Q: Which surface does this antibody Fv cover on its target, a lophotrochozoan troponin C?
Target: MPVVISEKQFNDAHQAFKLHDKKDEGAVSNKELTNLFKSLALHVSDDKLQQWVDEMDEDATGVIRWEKFKILFERKVQEDEDERELRSAFRVLDKNNQGVIDVEDLRWILKSLGDDLNDDEIQDMINETDTDGSGTVDYEEFSALMLG
Starting design: VH: DVQLQESGPSLVKPSQTLSLTCSVTGDSITRDDWSWIRKFPGNRLEYMGYVRYDGVAGYNPSLKSRISITRDTSKNQYYLDLNSVTTEDTATYYCANMFNGYWGQGTLVTVSA VL: DIVLTQSPATLSVTPGNSVSLSCRASQSVLKLLHWYQQKSHESPRLLIKYASTRESGIPSRFSGSGSGTDFTLSINSVETEDFGMYFCQQALERLGTFGGGTKLEIK

Predicted structure:
Amino acid sequence: MPVVISEKQFNDAHQAFKLHDKKDEGAVSNKELTNLFKSLALHVSDDKLQQWVDEMDEDATGVIRWEKFKILFERKVQEDEDERELRSAFRVLDKNNQGVIDVEDLRWILKSLGDDLNDDEIQDMINETDTDGSGTVDYEEFSALMLG
Amino acid sequence: DVQLQESGPSLVKPSQTLSLTCSVTGDSITRDDWSWIRKFPGNRLEYMGYVRYDGVAGYNPSLKSRISITRDTSKNQYYLDLNSVTTEDTATYYCANMFNGYWGQGTLVTVSA
Amino acid sequence: DIVLTQSPATLSVTPGNSVSLSCRASQSVLKLLHWYQQKSHESPRLLIKYASTRESGIPSRFSGSGSGTDFTLSINSVETEDFGMYFCQQALERLGTFGGGTKLEIK
């Protein structure tokens, strides 16, 4: 679900951006982005941050302006919420706190949420997810299925 | 069009077994899950149990060992047996396919001496 | 077991007014919550699936919202045909429990 980012959240992000705009040029260096995200209590892995820099700084200027950072900020807030929702869903489905979901519970969820899925398609998804045939699915397998 | 029809006795004596049949037309009972639900006189609904697409049954813990749900795929029917009934089991009993929201008409079963 | 608590138990309303019915779950059911309407001597009728998805043929004055533990069924401009019982049901599990119901009656 798309998150709604409040005016206060945007203002806080913009103020943090201004504080990391060390030359007061309306731009933050690519090297400062980790610290900028940390100042907003957001964690972005080095690999993801490099991917985002490559995307947003196509001309390799070494800096990101507010309009580009705003896109990354919105994206990160959305990704963190999606991760939180998936973790919450997994915790709800992991009824014995064993770190796994029973395949039949997963089948029920797929049947419930996948309007156009027939039984064979659901079975194919189960087989792709439960590769060891254990009858259970861990969080990584669940996340890959739900995000895929 | 899928249709469900309950059949069985309308009056059962205490300590006896309540046995009901759900006849399903318009779809095979092997293609989905099929349920028994009851509504008590105070308008409270209780999900009693189901039989899965593969024949495995699941039951409301409150009914524990008193309940049995079975099926006969050759007749496209599934069944409810509720043992050792008391007057508190007086209710309207529904068979249903919960996934698609299909319900039978319901059958009132009164448990009385 | 997942307990669904519906409130109020009875809601009196004049036709034309709008109402909201509450369903609270004892633990998260994600968005896997359904709303049913049941009139006297009829089988339950599915109104809303998955918290907010209106079933085919259900009037647009019915809408649902919520996720996790708190859910609401809204009826905008209640009509006389809307009076009856309303139940929520969790569908997180195959064995989906029902709430105690809200009776919607004419004021």

A: It covers a mostly helical patch where nonpolar A89, V92, W108 and L113 lie alongside charged E104, R107 and K111. Numbering runs sequentially along each chain. All structures and binding outcomes here are computed, not measured.

Q: What happens with heavy-chain R52→K and Y53→L plus light-chain L92→W?

A: Predicted affinity is far lower. Originally, heavy-chain R52 and Y53 in CDR-H2 meet target E104, Y53 also bonds to R107, and light-chain L92 in CDR-L3 rests on V92. The variant has no reliable pose, so the cause is unclear.

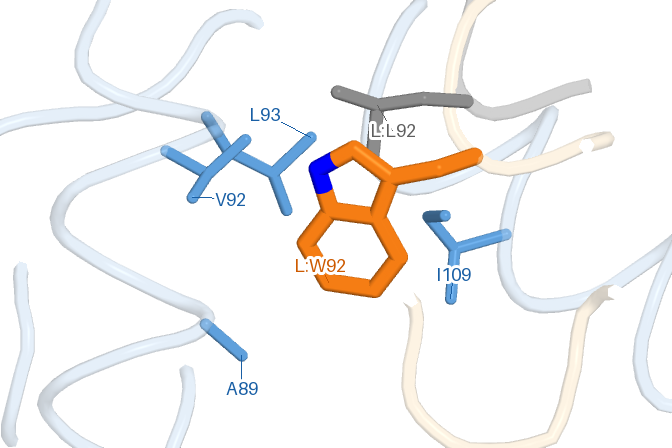
Light-chain L92→W near target V92 and L93, with the old side chain gray, the new orange and target residues blue. In every panel, a dashed line is a polar contact in that particular model; a bond that most other predictions lack is treated as absent in the text.

Q: And heavy-chain F99→Y with light-chain L92→P and R94→N?

A: This variant scores far below the starting design. Heavy-chain F99 in CDR-H3 normally lies against target K111, while light-chain R94 pairs with E104 and leans on W108. Asparagine lacks arginine's charge and reach, but without a dependable pose, no single mutation can be blamed.

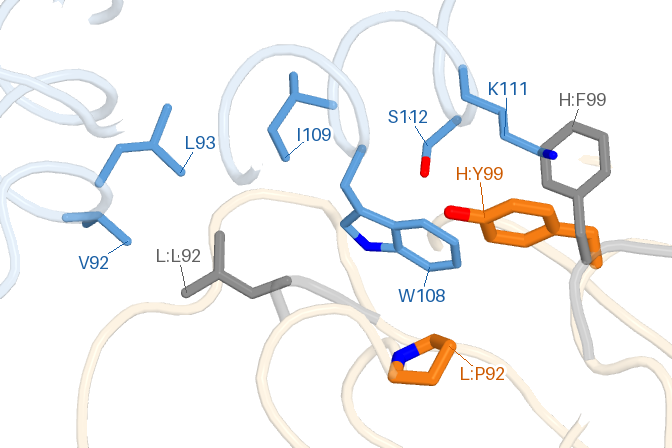
Heavy-chain F99→Y and light-chain L92→P, overlaid on the earlier pose near target V92, W108 and K111.

Q: What about heavy-chain Y53→A alone?

A: It is predicted to be neutral. Alanine gives up hydrogen bonds to target E104 and R107 and only grazes D119; light-chain R94 also loses its salt bridge to E104. The tyrosine appears dispensable here.

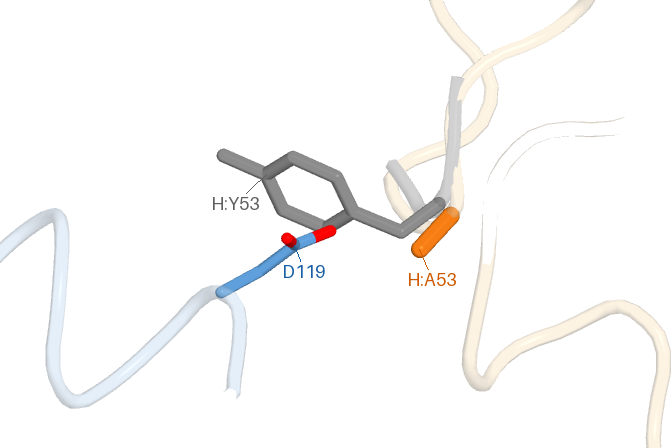
Heavy-chain Y53→A near target D119, with the old binder overlaid on the new pose.

Q: And an acid there, heavy-chain Y53→D?

A: Predicted affinity is about the same. Aspartate finds no stable partner, but the pose shifts and heavy-chain R52 forms a salt bridge with target E104, possibly compensating.

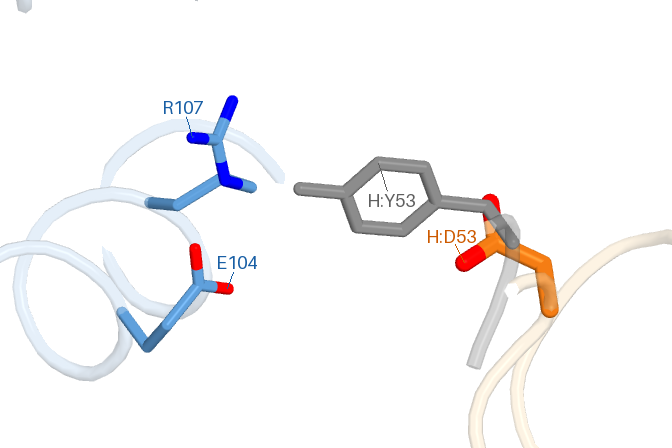
Heavy-chain Y53→D with target E104 and R107.

Q: How do heavy-chain D33→L and R52→Y fare with light-chain A91→V?

A: The variant scores level with the starting design. Heavy-chain L33 and Y52 both settle against target W108, and light-chain V91 keeps alanine's backbone hydrogen bond to it. Light-chain R94 trades its bonds to E104 for a salt bridge with D105, while heavy-chain D54 approaches the like-charged E104. Gains and losses may cancel.

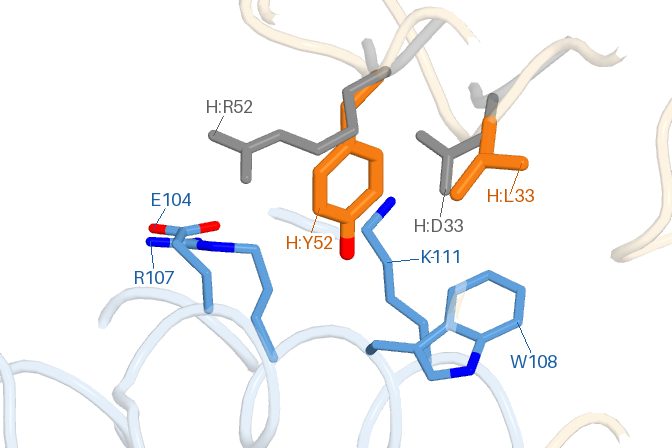
Heavy-chain R52→Y and D33→L near target E104 and W108.

Q: What about heavy-chain R52→K with light-chain S28→F and L32→K?

A: It is a far poorer predicted binder, with no trustworthy pose. In CDR-L1, light-chain S28 originally just brushes target V92, and L32 sits against L113. A charge beside that leucine could be costly, though this is untested alone.

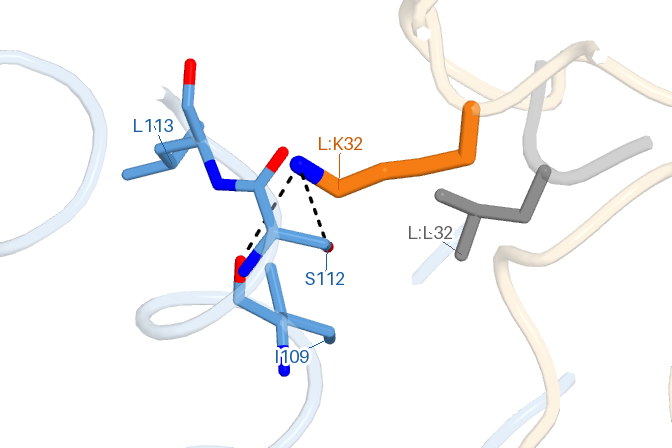
Light-chain L32→K near target I109, S112 and L113.

Q: And heavy-chain Y53→T?

A: Predicted binding is essentially unchanged. Threonine hydrogen-bonds to target D119 instead of E104 and R107, and heavy-chain R52 gains a salt bridge to E104. Position 53 evidently tolerates varied chemistry.

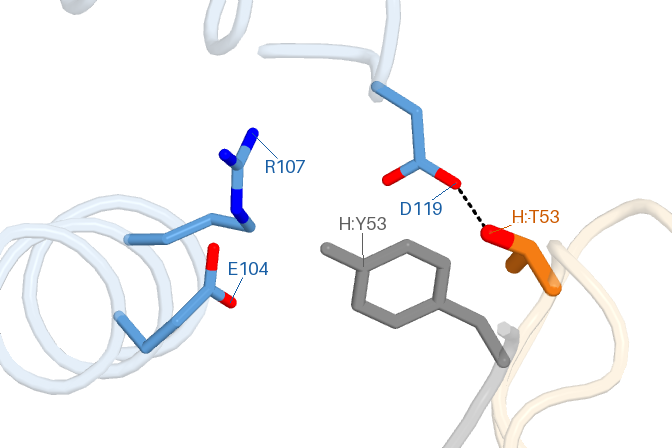
Heavy-chain Y53→T with target E104, R107 and D119.

Q: What does light-chain L92→W do by itself?

A: It is predicted to bind more weakly. Tryptophan reaches beyond target V92 to L93, K95 and I109, but light-chain L30 loses its hold on A89 and V92. The larger ring may gain contacts at its neighbor's expense.

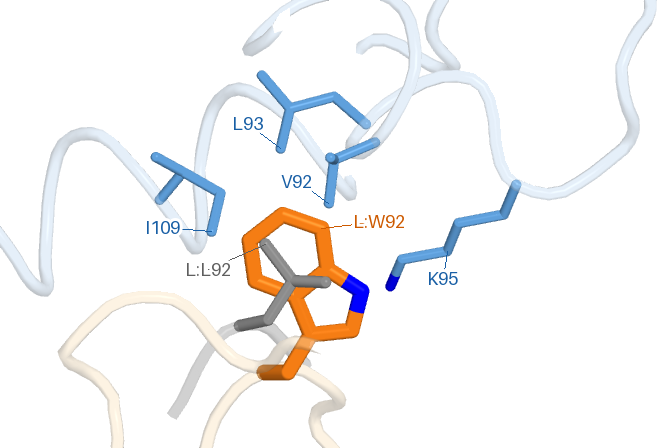
Light-chain L92→W among target V92, L93, K95 and I109.

Q: How about heavy-chain F99→P?

A: This is predicted to be beneficial, and becomes the current lead. Phenylalanine lies on target K111, whereas proline packs against W108. Light-chain I2 and Q27 also reach V92, which L30 leaves, and S28 meets E85. The compact ring may suit the tryptophan's flat face and let the light chain reseat.

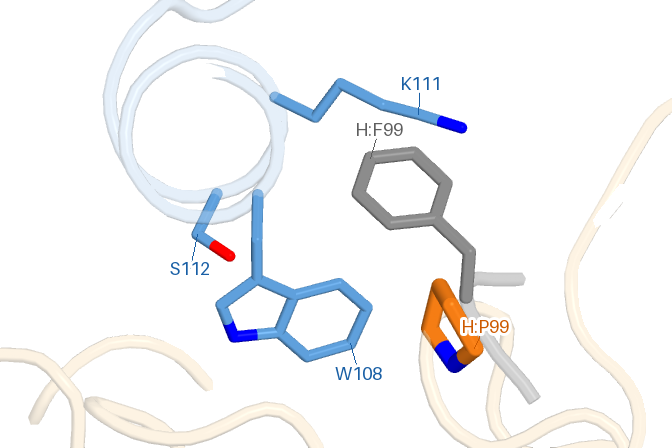
Heavy-chain F99→P with target W108, K111 and S112.

Q: On that lead, what about heavy-chain D32→E and Y53→F with light-chain R94→A?

A: The variant is predicted to bind far more weakly, and no credible pose emerges. The mutations lengthen the acid paired with target K111, remove the tyrosine's hydroxyl, and strip away the arginine serving E104 and W108. Their effects cannot be separated here.

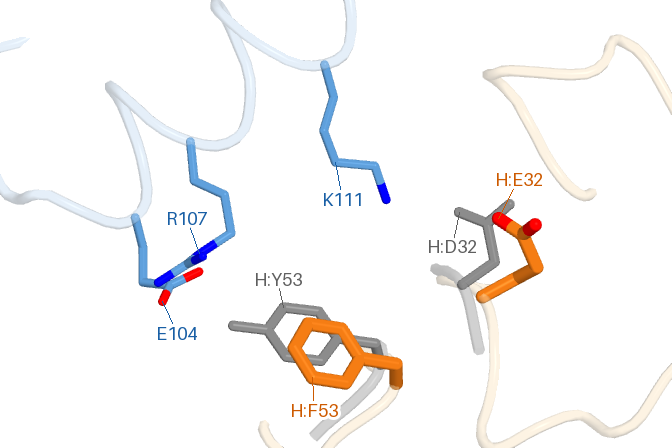
Heavy-chain Y53→F and D32→E, overlaid on the earlier pose near target E104, R107 and K111.

Q: And light-chain L30→F?

A: Predicted affinity is higher, making this the current lead. Phenylalanine keeps leucine's contacts with target E85, L86 and A89 and adds M1, plausibly covering this partly nonpolar patch more fully. Light-chain Q27 gains a hydrogen bond to S88's backbone. The improvement comes despite heavy-chain D32 losing K111 and Y53 losing R107.

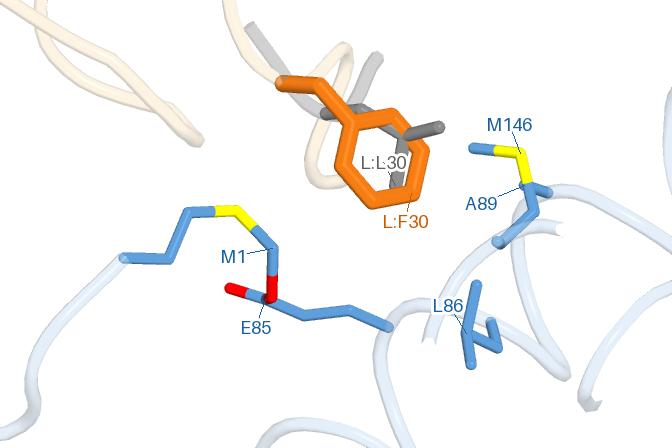
Light-chain L30→F with target M1, E85, L86, A89 and M146.

Q: What follows from heavy-chain W34→G with light-chain V29→I and H34→N?

A: The variant is a better predicted binder, and all three mutations carry into the current lead. None of these first-loop positions steadily touches the target beforehand, and afterward only light-chain I29 grazes A89. The pose shifts: heavy-chain R31 bonds through its backbone to target K111, and Y53 regains R107. The benefit seems indirect, and cannot be assigned to one mutation.

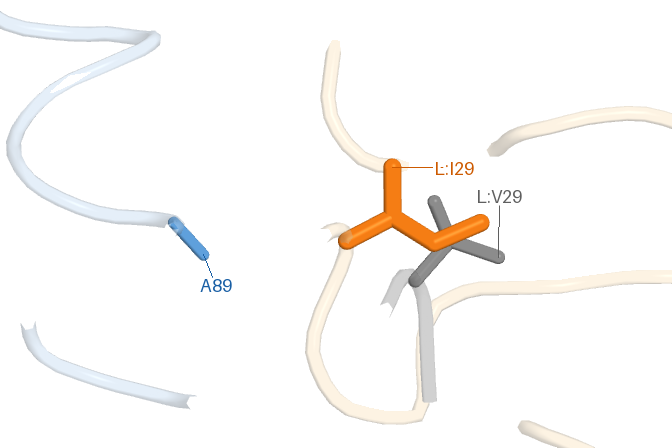
Light-chain V29→I near target A89.

Q: What about light-chain R94→A alone?

A: It is predicted to be strongly deleterious, leaving no reliable pose. Arginine bonds to both the side chain and backbone of target E104 and lies against W108; alanine's methyl cannot replace this. Since earlier variants tolerate losing bonds to E104, the long, charged side chain probably matters more than any one bond.

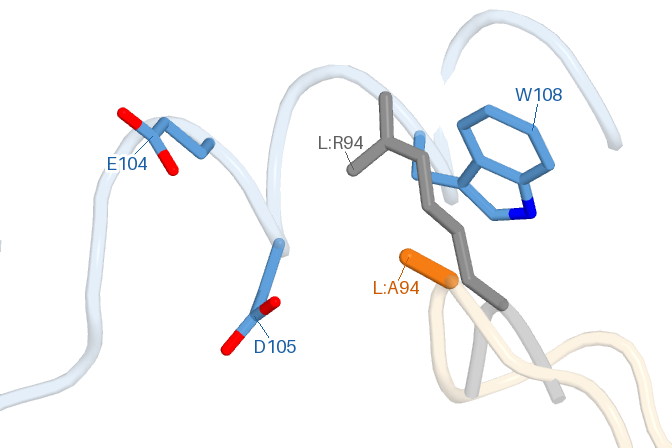
Light-chain R94→A near target E104, D105 and W108.

Q: And heavy-chain P99→L with light-chain F30→L and E93→T?

A: This scores below the current lead. Heavy-chain L99 keeps target W108 and K111 but loses S112. Light-chain L30 retains E85 and L86 and gains A89, but relinquishes D82, M146 and L147. Light-chain T93 lacks glutamate's salt bridge to K95 and its backbone bond to W108. Any of these losses could contribute.

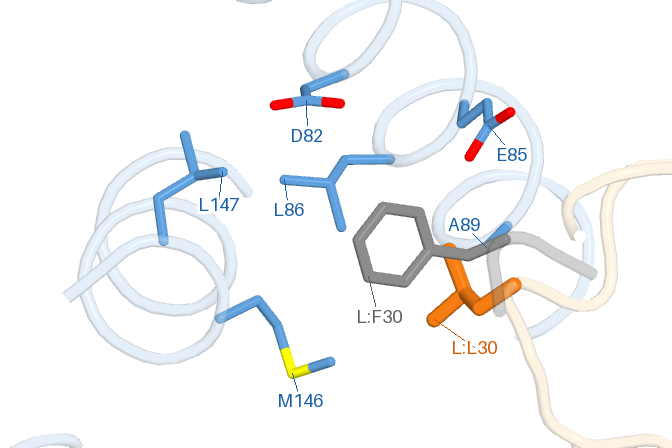
Light-chain F30→L with target D82, E85, L86, A89, M146 and L147.

Q: Which design is best overall?

A: The one carrying heavy-chain W34→G and F99→P with light-chain V29→I, L30→F and H34→N. It is predicted to bind far more tightly than the starting design, with a confidently modelled interface.
Final design: VH: DVQLQESGPSLVKPSQTLSLTCSVTGDSITRDDGSWIRKFPGNRLEYMGYVRYDGVAGYNPSLKSRISITRDTSKNQYYLDLNSVTTEDTATYYCANMPNGYWGQGTLVTVSA VL: DIVLTQSPATLSVTPGNSVSLSCRASQSIFKLLNWYQQKSHESPRLLIKYASTRESGIPSRFSGSGSGTDFTLSINSVETEDFGMYFCQQALERLGTFGGGTKLEIK

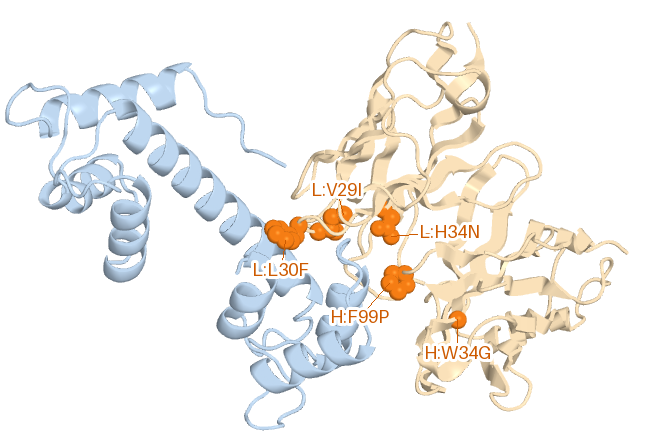
The final complex, with the target pale blue, the binder pale orange and side chains differing from the start as orange spheres.

Q: What does this target want from a binder?

A: The predictions favor a compact proline at heavy-chain 99 against target W108, an aromatic ring at light-chain 30 over L86, M146 and L147, and arginine at light-chain 94 spanning E104 and W108. Light-chain 92 does better with leucine than tryptophan near V92. Light-chain E93 offers a matching charge for K95, though its value is not isolated. Heavy-chain 53 is permissive in the starting design, and positions with little target contact can still matter. The predictions argue against truncating light-chain R94, crowding light-chain 92, or assuming that more contacts at one residue make a better interface.